Designing an antibody Fv against a Spiroplasma helix-turn-helix protein

The target is a helix-turn-helix domain-containing protein from Spiroplasma, or possibly one domain of it: MNFENLKKLKNEQFYRYFGIKRFHFDEMLTKLIEIENLKKTKGRKYKLSVEERLMMTLVYWKEYYTFFQMSIKYKMSASSCFRNITWAENKLSDDKDYQFLKKNINQKLRKNKKI

The starting binder is an antibody Fv: VH: EVQLVESGGGLVQPGGSLRLSCAASGFDFEDYYMNWVRQAPGKGLEWVGEIRSKSLGSTTHYAESVKGRFTISRDDSKNSLYLQMNSLKTEDTAVYYCARFSRVLYLFPTDEYYKDPWGQGTTVTVSS VL: DIVMTQTPLSLSVTPGQPASISCKSSQSLFLYKDYNYLNWVLQKPGQSPQRLIYEASNRASGVPDRFSGSGSGTDFTLKISRVEAEDVGVYYCMQLKSNITFGQGTKLEIK

A model of the two together, with the target as the first chain:
């Protein structure tokens, strides 16, 4: 899937693709970027941008892909997929304000899967 | 069409209370932060406070000048924003606007989500 | 709170001439790439405020291309390449990084 094409989705299409509303994606992304901005010394260098890492993580949650399946989809090693997805999950799970958002998003994603 | 309409302004004595309402239409109200901004006669804009989206627990933040006296709430089922003002002071005299501001990054620009509408305002006068 | 300082506080401009308004913040408003937590707002006489520029440099829908925003970090500029009579009003910069604050406003008048 081309990341540029995902950025151009209409709001309804975005929701059907990721299982969350675009506004909630933007909230999560803004928080992740703010966390990155607070770092004085950069840690591990990631090939994917913050927004691309979040998109990959949401696809992983929604589709229940294995890291191997993600590696084929994104043309990168399974360990790289693991690092990108784990990064986003760890940053969001450590923030009390965003734990509430993450819980609601996970519940919505599971409801969509049951249908 | 996205619209915000304030009501509930009026004349009140110092120490009194007043409740403002803002009726929203044309967008998914529960998904957005909502704000109150005021403008004293002949003065500039002053932010009063915000209430965050339902997904963020509808948490609130206030300007220091109103903290402890004003309470922002929302009723997402009625698409309504409220400002409860207690212990009013003469310096609270202003036109009060409700406004939708997004604090989030707009990497996916769609003008529909990011219009940032303002209401027409409702006047609160605090005088003895 | 982040203090927003506008200069000048008043402008008197001959129609067709350019105008420029400066806004400085007490803390960096930089977020990501070319995105900053800064909007420009116009309040025309007798009207509610309306957004002109978001994220420092993006024109809101329906805003003429004679309006442009620039800057990053702590220093921002709003430019009007050719002032028209309909541009009169008070221009505010506002930051959205923390508790929202506005600049003092710049009143634009026609000579």
């Amino acid at each position: 899937m081309n990341f540029e094409n995902l950025k151009k989705l209409k709001n309804e299409q975005f929701y059907r693709y990721f299982g969350i509303k675009r506004f909630h994606f933007d909230e999560m992304l803004t928080k992740l970027i703010e966390i990155e901005n607070l770092k004085k010394t950069k840690g591990r260098k990631y090939k994917l941008s913050v927004e691309e890492r979040l998109m990959m993580t949401l696809v992983y949650w929604k589709e229940y892909y294995t890291f191997f399946q993600m590696s084929i989809k994104y043309k990168m090693s399974a360990s790289s997929c693991f690092r990108n997805i784990t990064w986003a999950e760890n940053k969001l799970s450590d923030d009390k304000d965003y734990q509430f958002l993450k819980k609601n998003i996970n519940q919505k994603l599971r409801k969509n899967k049951k249908i | 069409e996205v619209q915000l309409v304030e009501s509930g302004g009026g004349l009140v004595q110092p120490g009194g209370s007043l409740r403002l309402s803002c009726a929203a239409s044309g967008f998914d109200f529960e998904d957005y932060y909502m704000n109150w901004v005021r403008q004293a006669p002949g003065k500039g804009l002053e932010w009063v406070g915000e209430i965050r989206s339902k997904s963020l627990g509808s948490t609130t933040h206030y300007a220091e000048s109103v903290k402890g006296r004003f309470t922002i709430s929302r009723d997402d089922s009625k698409n309504s924003l409220y400002l409860q003002m207690n212990s009013l002071k003469t310096e609270d005299t202003a036109v009060y606007y409700c406004a939708r501001f997004s604090r989030v990054l707009y990497l996916f620009p769609t003008d529909e989500y990011y219009k940032d509408p303002w209401g027409q305002g409702t006047t609160v006068t605090v005088s003895s | 709170d982040i203090v927003m300082t506008q200069t000048p506080l008043s402008l008197s401009v001959t129609p067709g001439q350019p105008a420029s308004i400066s806004c400085k913040s007490s803390q960096s408003l930089f977020l990501y790439k070319d995105y900053n937590y800064l909007n420009w707002v116009l309040q025309k006489p007798g009207q509610s405020p309306q957004r002109l520029i978001y994220e420092a440099s993006n024109r809101a829908s329906g805003v003429p291309d004679r309006f442009s925003g620039s800057g990053s970090g702590t220093d921002f500029t709003l430019k009007i390449s050719r002032v028209e009579a309909e541009d009169v009003g008070v221009y505010y910069c506002m930051q959205l990084k923390s508790n929202i604050t506005f600049g003092q406003g710049t009143k634009l008048e026609i000579k």

Binder residues carry H: for the heavy chain or L: for the light chain and are numbered sequentially along each chain. Unprefixed residues belong to the target.

The site is mostly helical and mixes hydrophobic side chains (Phe23, Phe25, Leu29, Ile33) with acids (Asp26, Glu27, Glu34, Glu51). CDR-H3 lies across its middle, CDR-H1 meets Lys21 and Phe23, and CDR-H2 reaches from His24 to the loop holding Asp97 and Tyr98. CDR-L1 covers Ile33, Glu34, Asn37 and Glu51.

All structures and binding effects here are computed predictions, plausible perhaps, but unmeasured. Each round mutates the best design so far, called the parent.

Round 1. Compared with the parent, the binder carrying H:Leu107→Tyr/H:Pro109→Ser shows a gain in predicted affinity. The tyrosine keeps leucine's contacts with Leu29 and Glu51 and extends to Phe25 and Met55. The proline makes no lasting contact, whereas serine hydrogen-bonds to Asp26 through both backbone and side chain. The backbones of H:Tyr107 and H:Phe108 now bond to Asp26 too, although H:Tyr32 leaves Phe23 and H:Arg52 comes near the like-charged Lys31. Proline lacks a backbone NH, so replacing it plausibly helps the loop cradle the carboxylate, but the credit cannot be divided. Both mutations enter the parent.

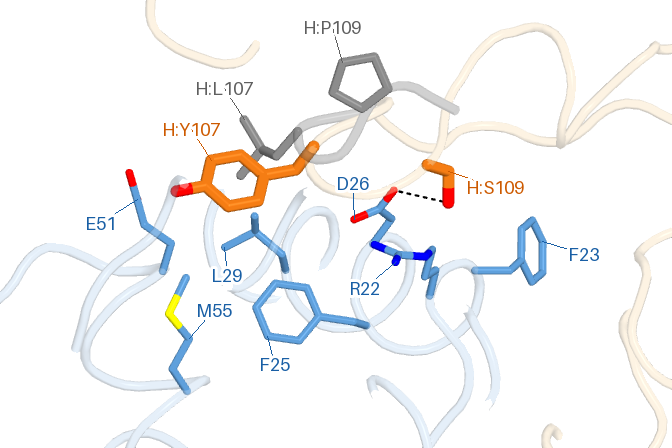
H:Leu107→Tyr/H:Pro109→Ser, with old side chains in gray, new ones in orange, and target residues including Phe25, Asp26 and Met55 in blue. Dashes in these pictures mark polar contacts in a single prediction; a bond that most other predictions lack is treated as absent in the text.

Round 2. The predicted consequence of H:Tyr33→His/L:Tyr32→Phe is greatly weakened binding. In the parent, H:Tyr33 only grazes Glu27, while L:Tyr32 rests against Ile33 and Glu51 and hydrogen-bonds to the latter. Phenylalanine lacks the hydroxyl for that bond. This may matter, but the variant cannot be placed reliably on the target.

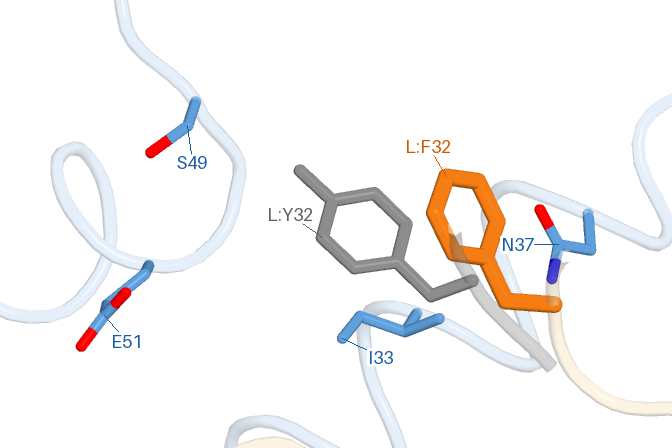
L:Tyr32→Phe beside Ile33, Asn37 and Glu51.

Round 3. For the H:Leu56→Tyr/H:Tyr107→Leu variant, predicted affinity declines. In CDR-H2, tyrosine adds Glu27, Lys31 and Asp97 to leucine's contact with Tyr98. In CDR-H3, the restored leucine touches Phe3 and Leu29 but gives up Phe25, Glu51, Met55 and the backbone bond to Asp26. That loss probably outweighs any benefit in CDR-H2.

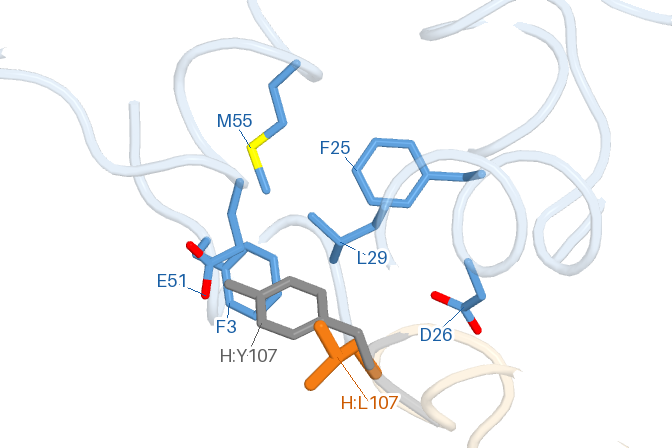
H:Tyr107→Leu among Phe3, Phe25, Leu29 and Met55.

Round 4. The mutations are H:Ser102→Val/H:Tyr107→His, and the prediction is much weaker binding than the parent's. Valine settles against Phe23, which serine only brushes. Histidine, however, holds none of the tyrosine's contacts, and neighboring H:Phe108 loses Phe14 and its backbone bond to Asp26. A smaller, more polar ring seems poorly suited to this largely hydrophobic patch.

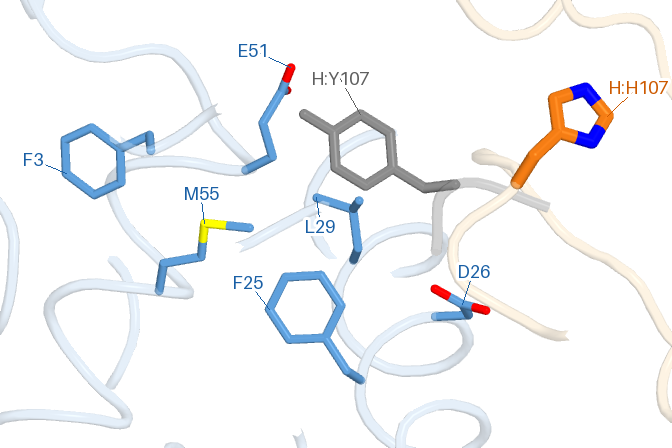
H:Tyr107→His with Phe25, Asp26, Leu29 and Met55.

Round 5. With H:Leu56→Phe/L:Lys33→Arg included, the binder is expected to outbind the parent. Phenylalanine keeps Tyr98 and spreads onto Glu27, Lys31 and Asp97, while arginine preserves the salt bridge to Glu51. Nearby, H:Ser55 gains a backbone-to-backbone hydrogen bond with Gln99, H:Asp31 bonds to His24, and H:Tyr32 returns to Phe23. H:Arg52 loses both its salt bridge to Asp97 and its unfavorable closeness to Lys31. Broader packing by the ring is a reasonable explanation, though neither mutation is tested alone. Both carry forward into the new parent.

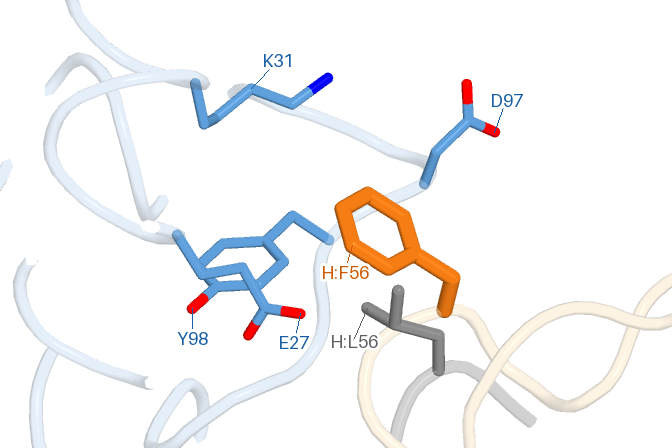
H:Leu56→Phe against Glu27, Lys31, Asp97 and Tyr98, with the old binder laid onto the new pose.

Round 6. Relative to this parent, the binder carrying H:Tyr32→Met/H:Phe108→Glu shows a large loss of predicted affinity. No dependable binding geometry emerges. In the parent, H:Tyr32 leans on Phe23, and H:Phe108 nestles among Leu6, Lys7, Phe14, Phe18, Phe25 and Met55. Burying a carboxylate in that mostly oily pocket would likely be costly, because the charge must shed its water.

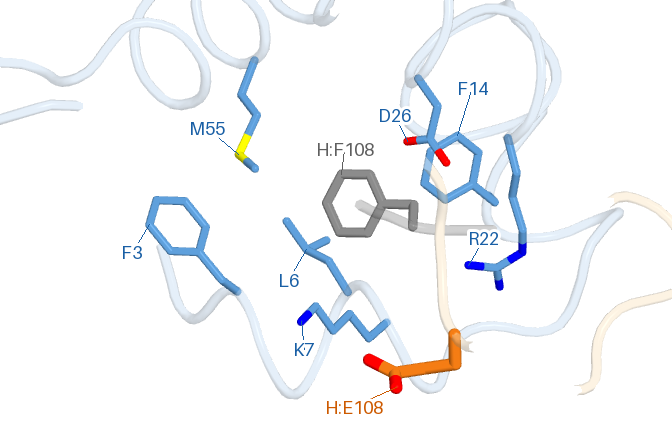
H:Phe108→Glu near Leu6, Lys7, Phe14 and Met55, with the variant laid onto the parent's pose.

Round 7. The modelled consequence of H:Ser55→Val/L:Arg33→Lys is much weaker binding. Lysine still pairs with Glu51. Valine touches His24 in place of serine's contact with Tyr98 and backbone bond to Gln99. H:Asp31 also loses His24 and H:Phe56 loses Lys31, although H:Arg52 regains Asp97. A branched side chain may shift CDR-H2 on the target loop, but the return to lysine could contribute too.

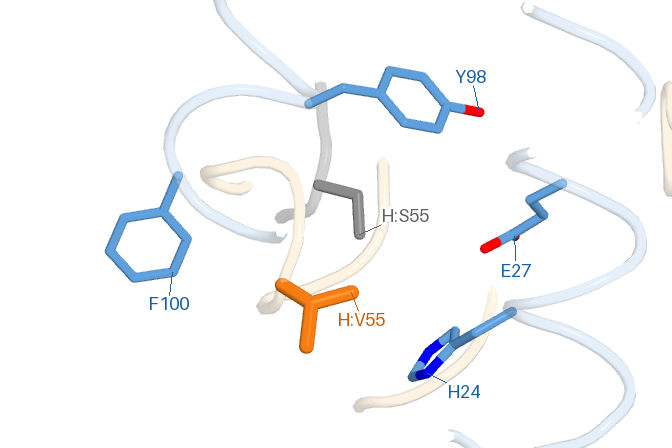
H:Ser55→Val beside His24, Glu27 and Tyr98.

Round 8. For H:Leu105→Thr/H:Tyr107→Phe, computed affinity declines sharply. Threonine loses leucine's backbone bond to Thr30 and scarcely reaches Asp26. Phenylalanine retains Leu29 and the backbone bond to Asp26, but lies toward Ile33 and away from Phe25, Glu51 and Met55. The bond from H:Ser55 to Gln99 also disappears. The tyrosine hydroxyl may help orient the ring, or the threonine may reshape the loop.

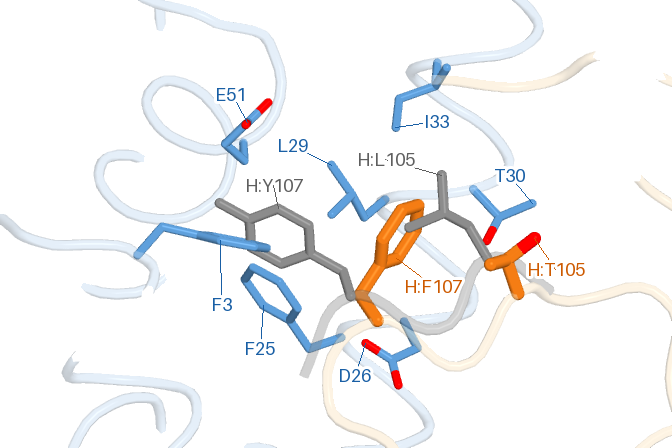
H:Leu105→Thr/H:Tyr107→Phe with Asp26, Leu29, Thr30 and Ile33.

Round 9. The mutations are H:Asp31→Trp/H:Ser109→Asp, and predicted binding is far weaker. The variant finds no convincing placement, so we reason from the parent. There H:Asp31 touches Phe23, bonds to His24 and forms a salt bridge with Lys21, a pairing tryptophan cannot make. H:Ser109 hydrogen-bonds to Asp26, which another aspartate would probably repel.

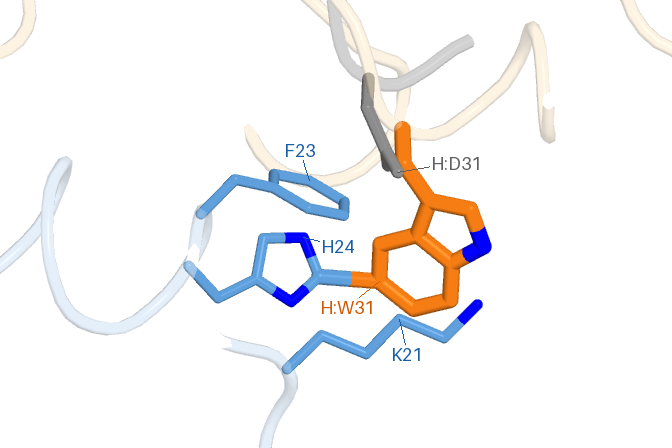
H:Asp31→Trp beside Lys21, Phe23 and His24.

Round 10. With H:Asp31→Glu/H:Val104→Glu included, the binder is expected to fall far short of the parent. Its position on the target is uncertain. The first mutation keeps the charge that pairs with Lys21, so suspicion falls more on the second. H:Val104 sits against Phe23, Asp26 and Glu27, where glutamate would crowd an acid against other acids.

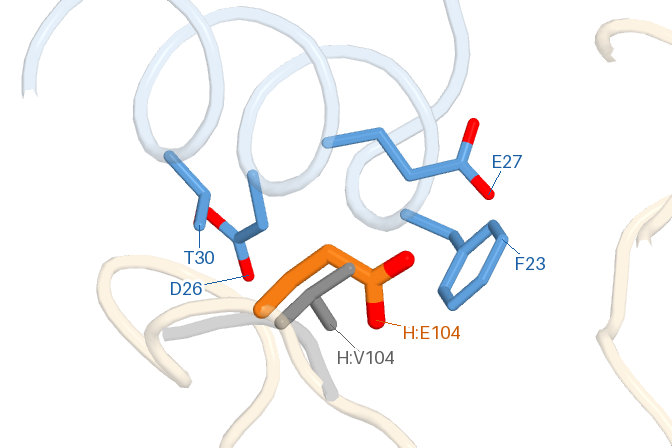
H:Val104→Glu facing Phe23, Asp26 and Glu27.

Round 11. Compared with the parent, the binder carrying H:Ser55→Met/H:Leu105→Val shows a large loss of modelled affinity. Methionine trades Tyr98 and the Gln99 backbone bond for packing against His24 and Leu101. Valine keeps the bond to Thr30 and adds Leu29, while H:Ser109 and H:Tyr114 gain bonds to the Phe23 backbone. Losing the hold on Gln99 may matter, but the contacts do not explain so large a drop.

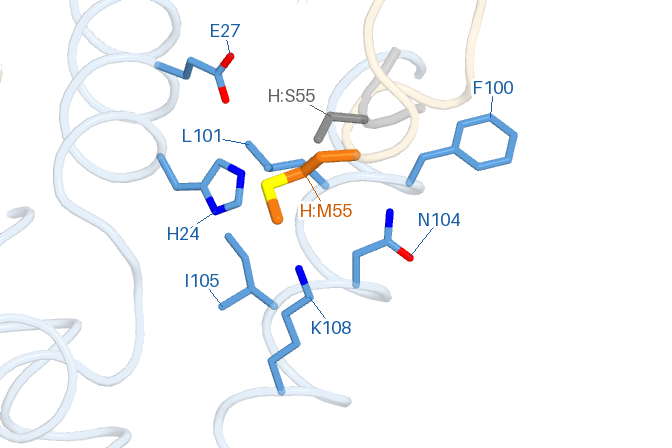
H:Ser55→Met near His24, Phe100 and Leu101.

Round 12. The predicted consequence of H:Ser55→Arg/H:Ser109→Leu is weakened binding. Arginine bonds to His24, touches Phe100 and forms a salt bridge with Glu27, but gives up Tyr98 and Gln99. Leucine lies against Arg22, Phe23 and Asp26, keeping the backbone bond to Asp26 while losing the side-chain bond. The new contacts apparently fail to repay what the small serines provide.

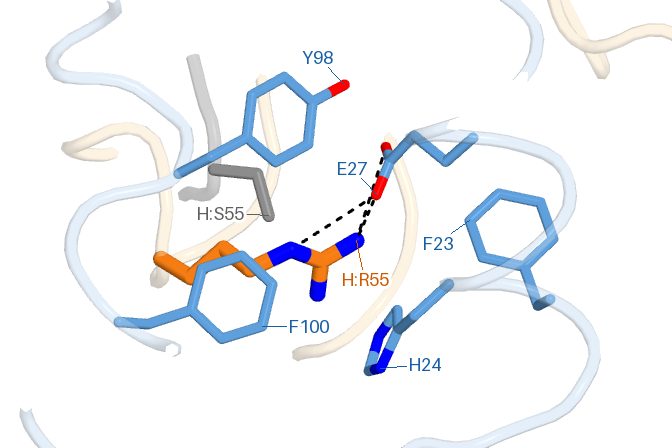
H:Ser55→Arg with His24, Glu27 and Phe100.

Round 13. For H:Tyr107→Pro/L:Arg33→Asp, predicted affinity falls steeply. There is no trustworthy complex to inspect, but both mutations look unsuited to the target's acids. Proline removes the aromatic ring along with the backbone NH available to Asp26. Aspartate replaces the salt bridge to Glu51 with a likely repulsion.

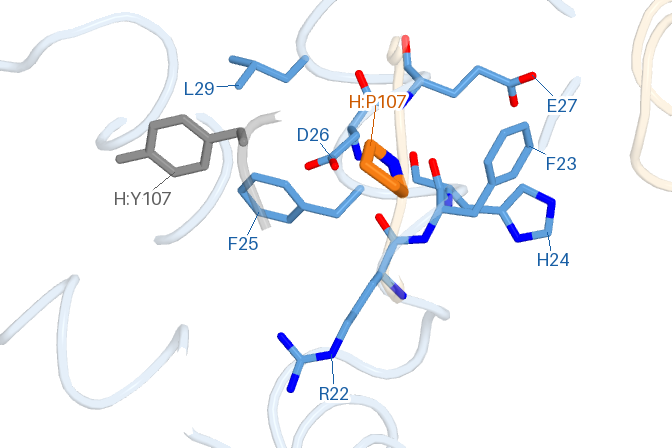
H:Tyr107→Pro near Phe25, Asp26 and Leu29, with the variant laid onto the parent's pose.

Round 14. The mutations are H:Leu105→Ala/H:Tyr114→Gly, and binding is predicted to be much weaker. The variant has no well-defined placement. Alanine could in principle keep leucine's backbone bond to Thr30, whereas glycine removes the ring that rests on Phe23 and the hydroxyl that bonds to Asp26. Glycine may also loosen CDR-H3.

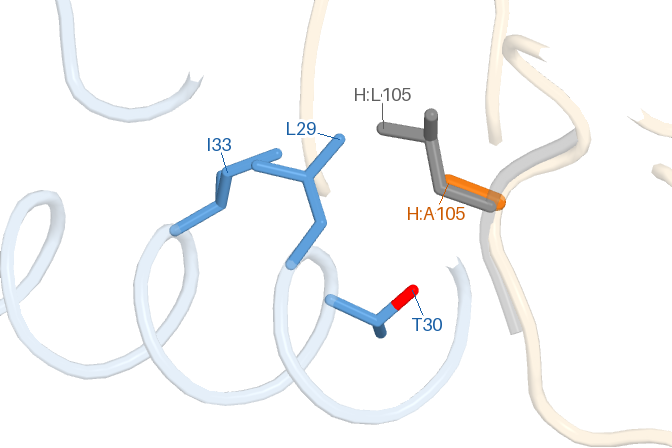
H:Leu105→Ala beside Leu29, Thr30 and Ile33.

Round 15. With H:Tyr32→Ile/H:Phe108→Trp included, the binder is expected to underperform the parent by a wide margin. Isoleucine loses Phe23. Tryptophan occupies much the same pocket as phenylalanine, but no longer reaches Phe18 and touches Arg22 without the backbone bond. The bonds from H:Tyr113 to Asn11 and H:Ser55 to Gln99 also vanish. The larger ring may fit less well, though its effect cannot be separated from that of the isoleucine.

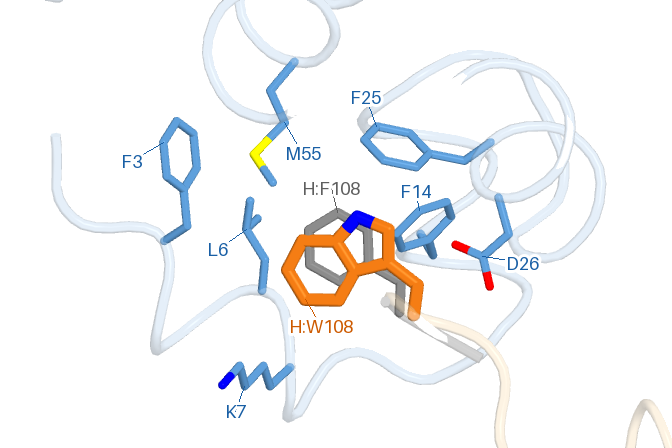
H:Phe108→Trp among Leu6, Lys7, Phe14, Phe25 and Met55.

Round 16. Against the parent, the binder carrying H:Val104→Gln/L:Arg33→Gly shows a large loss of computed affinity. No reliable arrangement is found. Glycine cannot form the salt bridge to Glu51, and glutamine, although uncharged, may be too long and polar for valine's place against Phe23, Asp26 and Glu27.

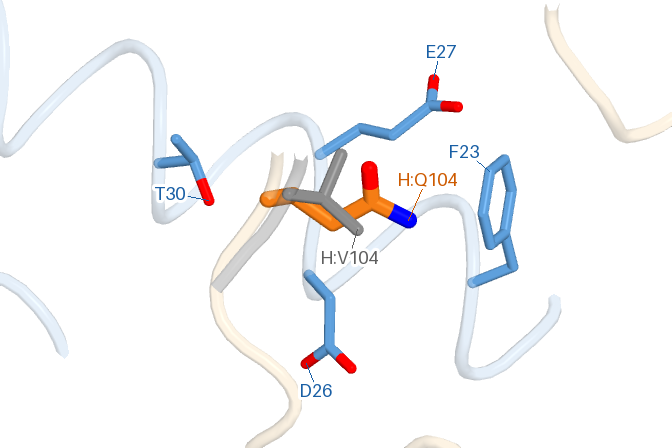
H:Val104→Gln with Phe23, Asp26, Glu27 and Thr30.

Round 17. The expected consequence of H:Leu105→Val/H:Tyr107→Arg is greatly weakened binding. Again the geometry is uncertain. Arginine might seem a partner for Glu51, but it would also bring charge to where tyrosine covers Phe25, Leu29 and Met55. Valine can keep the backbone bond to Thr30, as in round 11, yet that variant also fares poorly, so either mutation may be responsible.

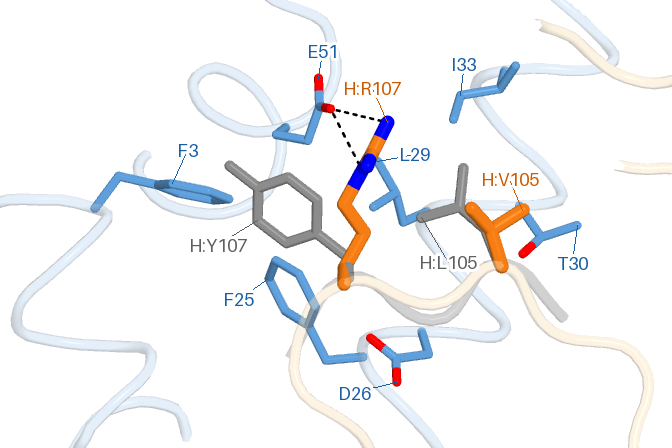
H:Leu105→Val/H:Tyr107→Arg near Phe25, Leu29, Thr30 and Glu51.

The best design overall comes from round 5 and carries H:Leu56→Phe/H:Leu107→Tyr/H:Pro109→Ser/L:Lys33→Arg. It is predicted to bind far better than the start, with moderate confidence in the modelled interface.

Its sequence is: VH: EVQLVESGGGLVQPGGSLRLSCAASGFDFEDYYMNWVRQAPGKGLEWVGEIRSKSFGSTTHYAESVKGRFTISRDDSKNSLYLQMNSLKTEDTAVYYCARFSRVLYYFSTDEYYKDPWGQGTTVTVSS VL: DIVMTQTPLSLSVTPGQPASISCKSSQSLFLYRDYNYLNWVLQKPGQSPQRLIYEASNRASGVPDRFSGSGSGTDFTLKISRVEAEDVGVYYCMQLKSNITFGQGTKLEIK

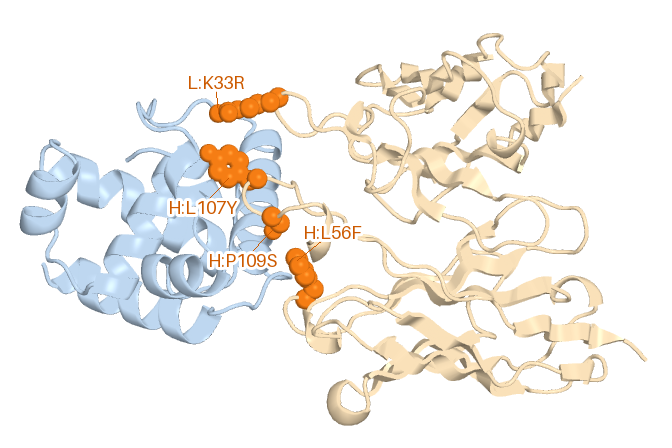
The whole final complex, with the target pale blue, the binder pale orange, and side chains that differ from the start as orange spheres.

What does this target want from a binder? Because the mutations come in pairs, preferences at single positions are inferences. The predictions favor a CDR-H3 that combines aromatic packing with hydrogen bonds to Asp26. H:Tyr107 covers Phe25, Leu29 and Met55, and H:Phe108 fills the pocket by Leu6, Phe14 and Phe18. Their backbones join H:Ser109 and H:Tyr114 around Asp26, with compact H:Val104 alongside and H:Leu105 bonding through its backbone to Thr30.

Around that core, the predictions favor small H:Ser55 beside Gln99, aromatic H:Phe56 against Tyr98, acidic H:Asp31 at Lys21, and H:Tyr32 on Phe23. Glu51 is best met by the hydroxyl of L:Tyr32 and the positive charge of L:Arg33. They disfavor acids facing Asp26, Glu27 or Glu51, charges in the hydrophobic patches, bulk in place of H:Ser55, and even close aromatic substitutes for H:Tyr107 and H:Phe108.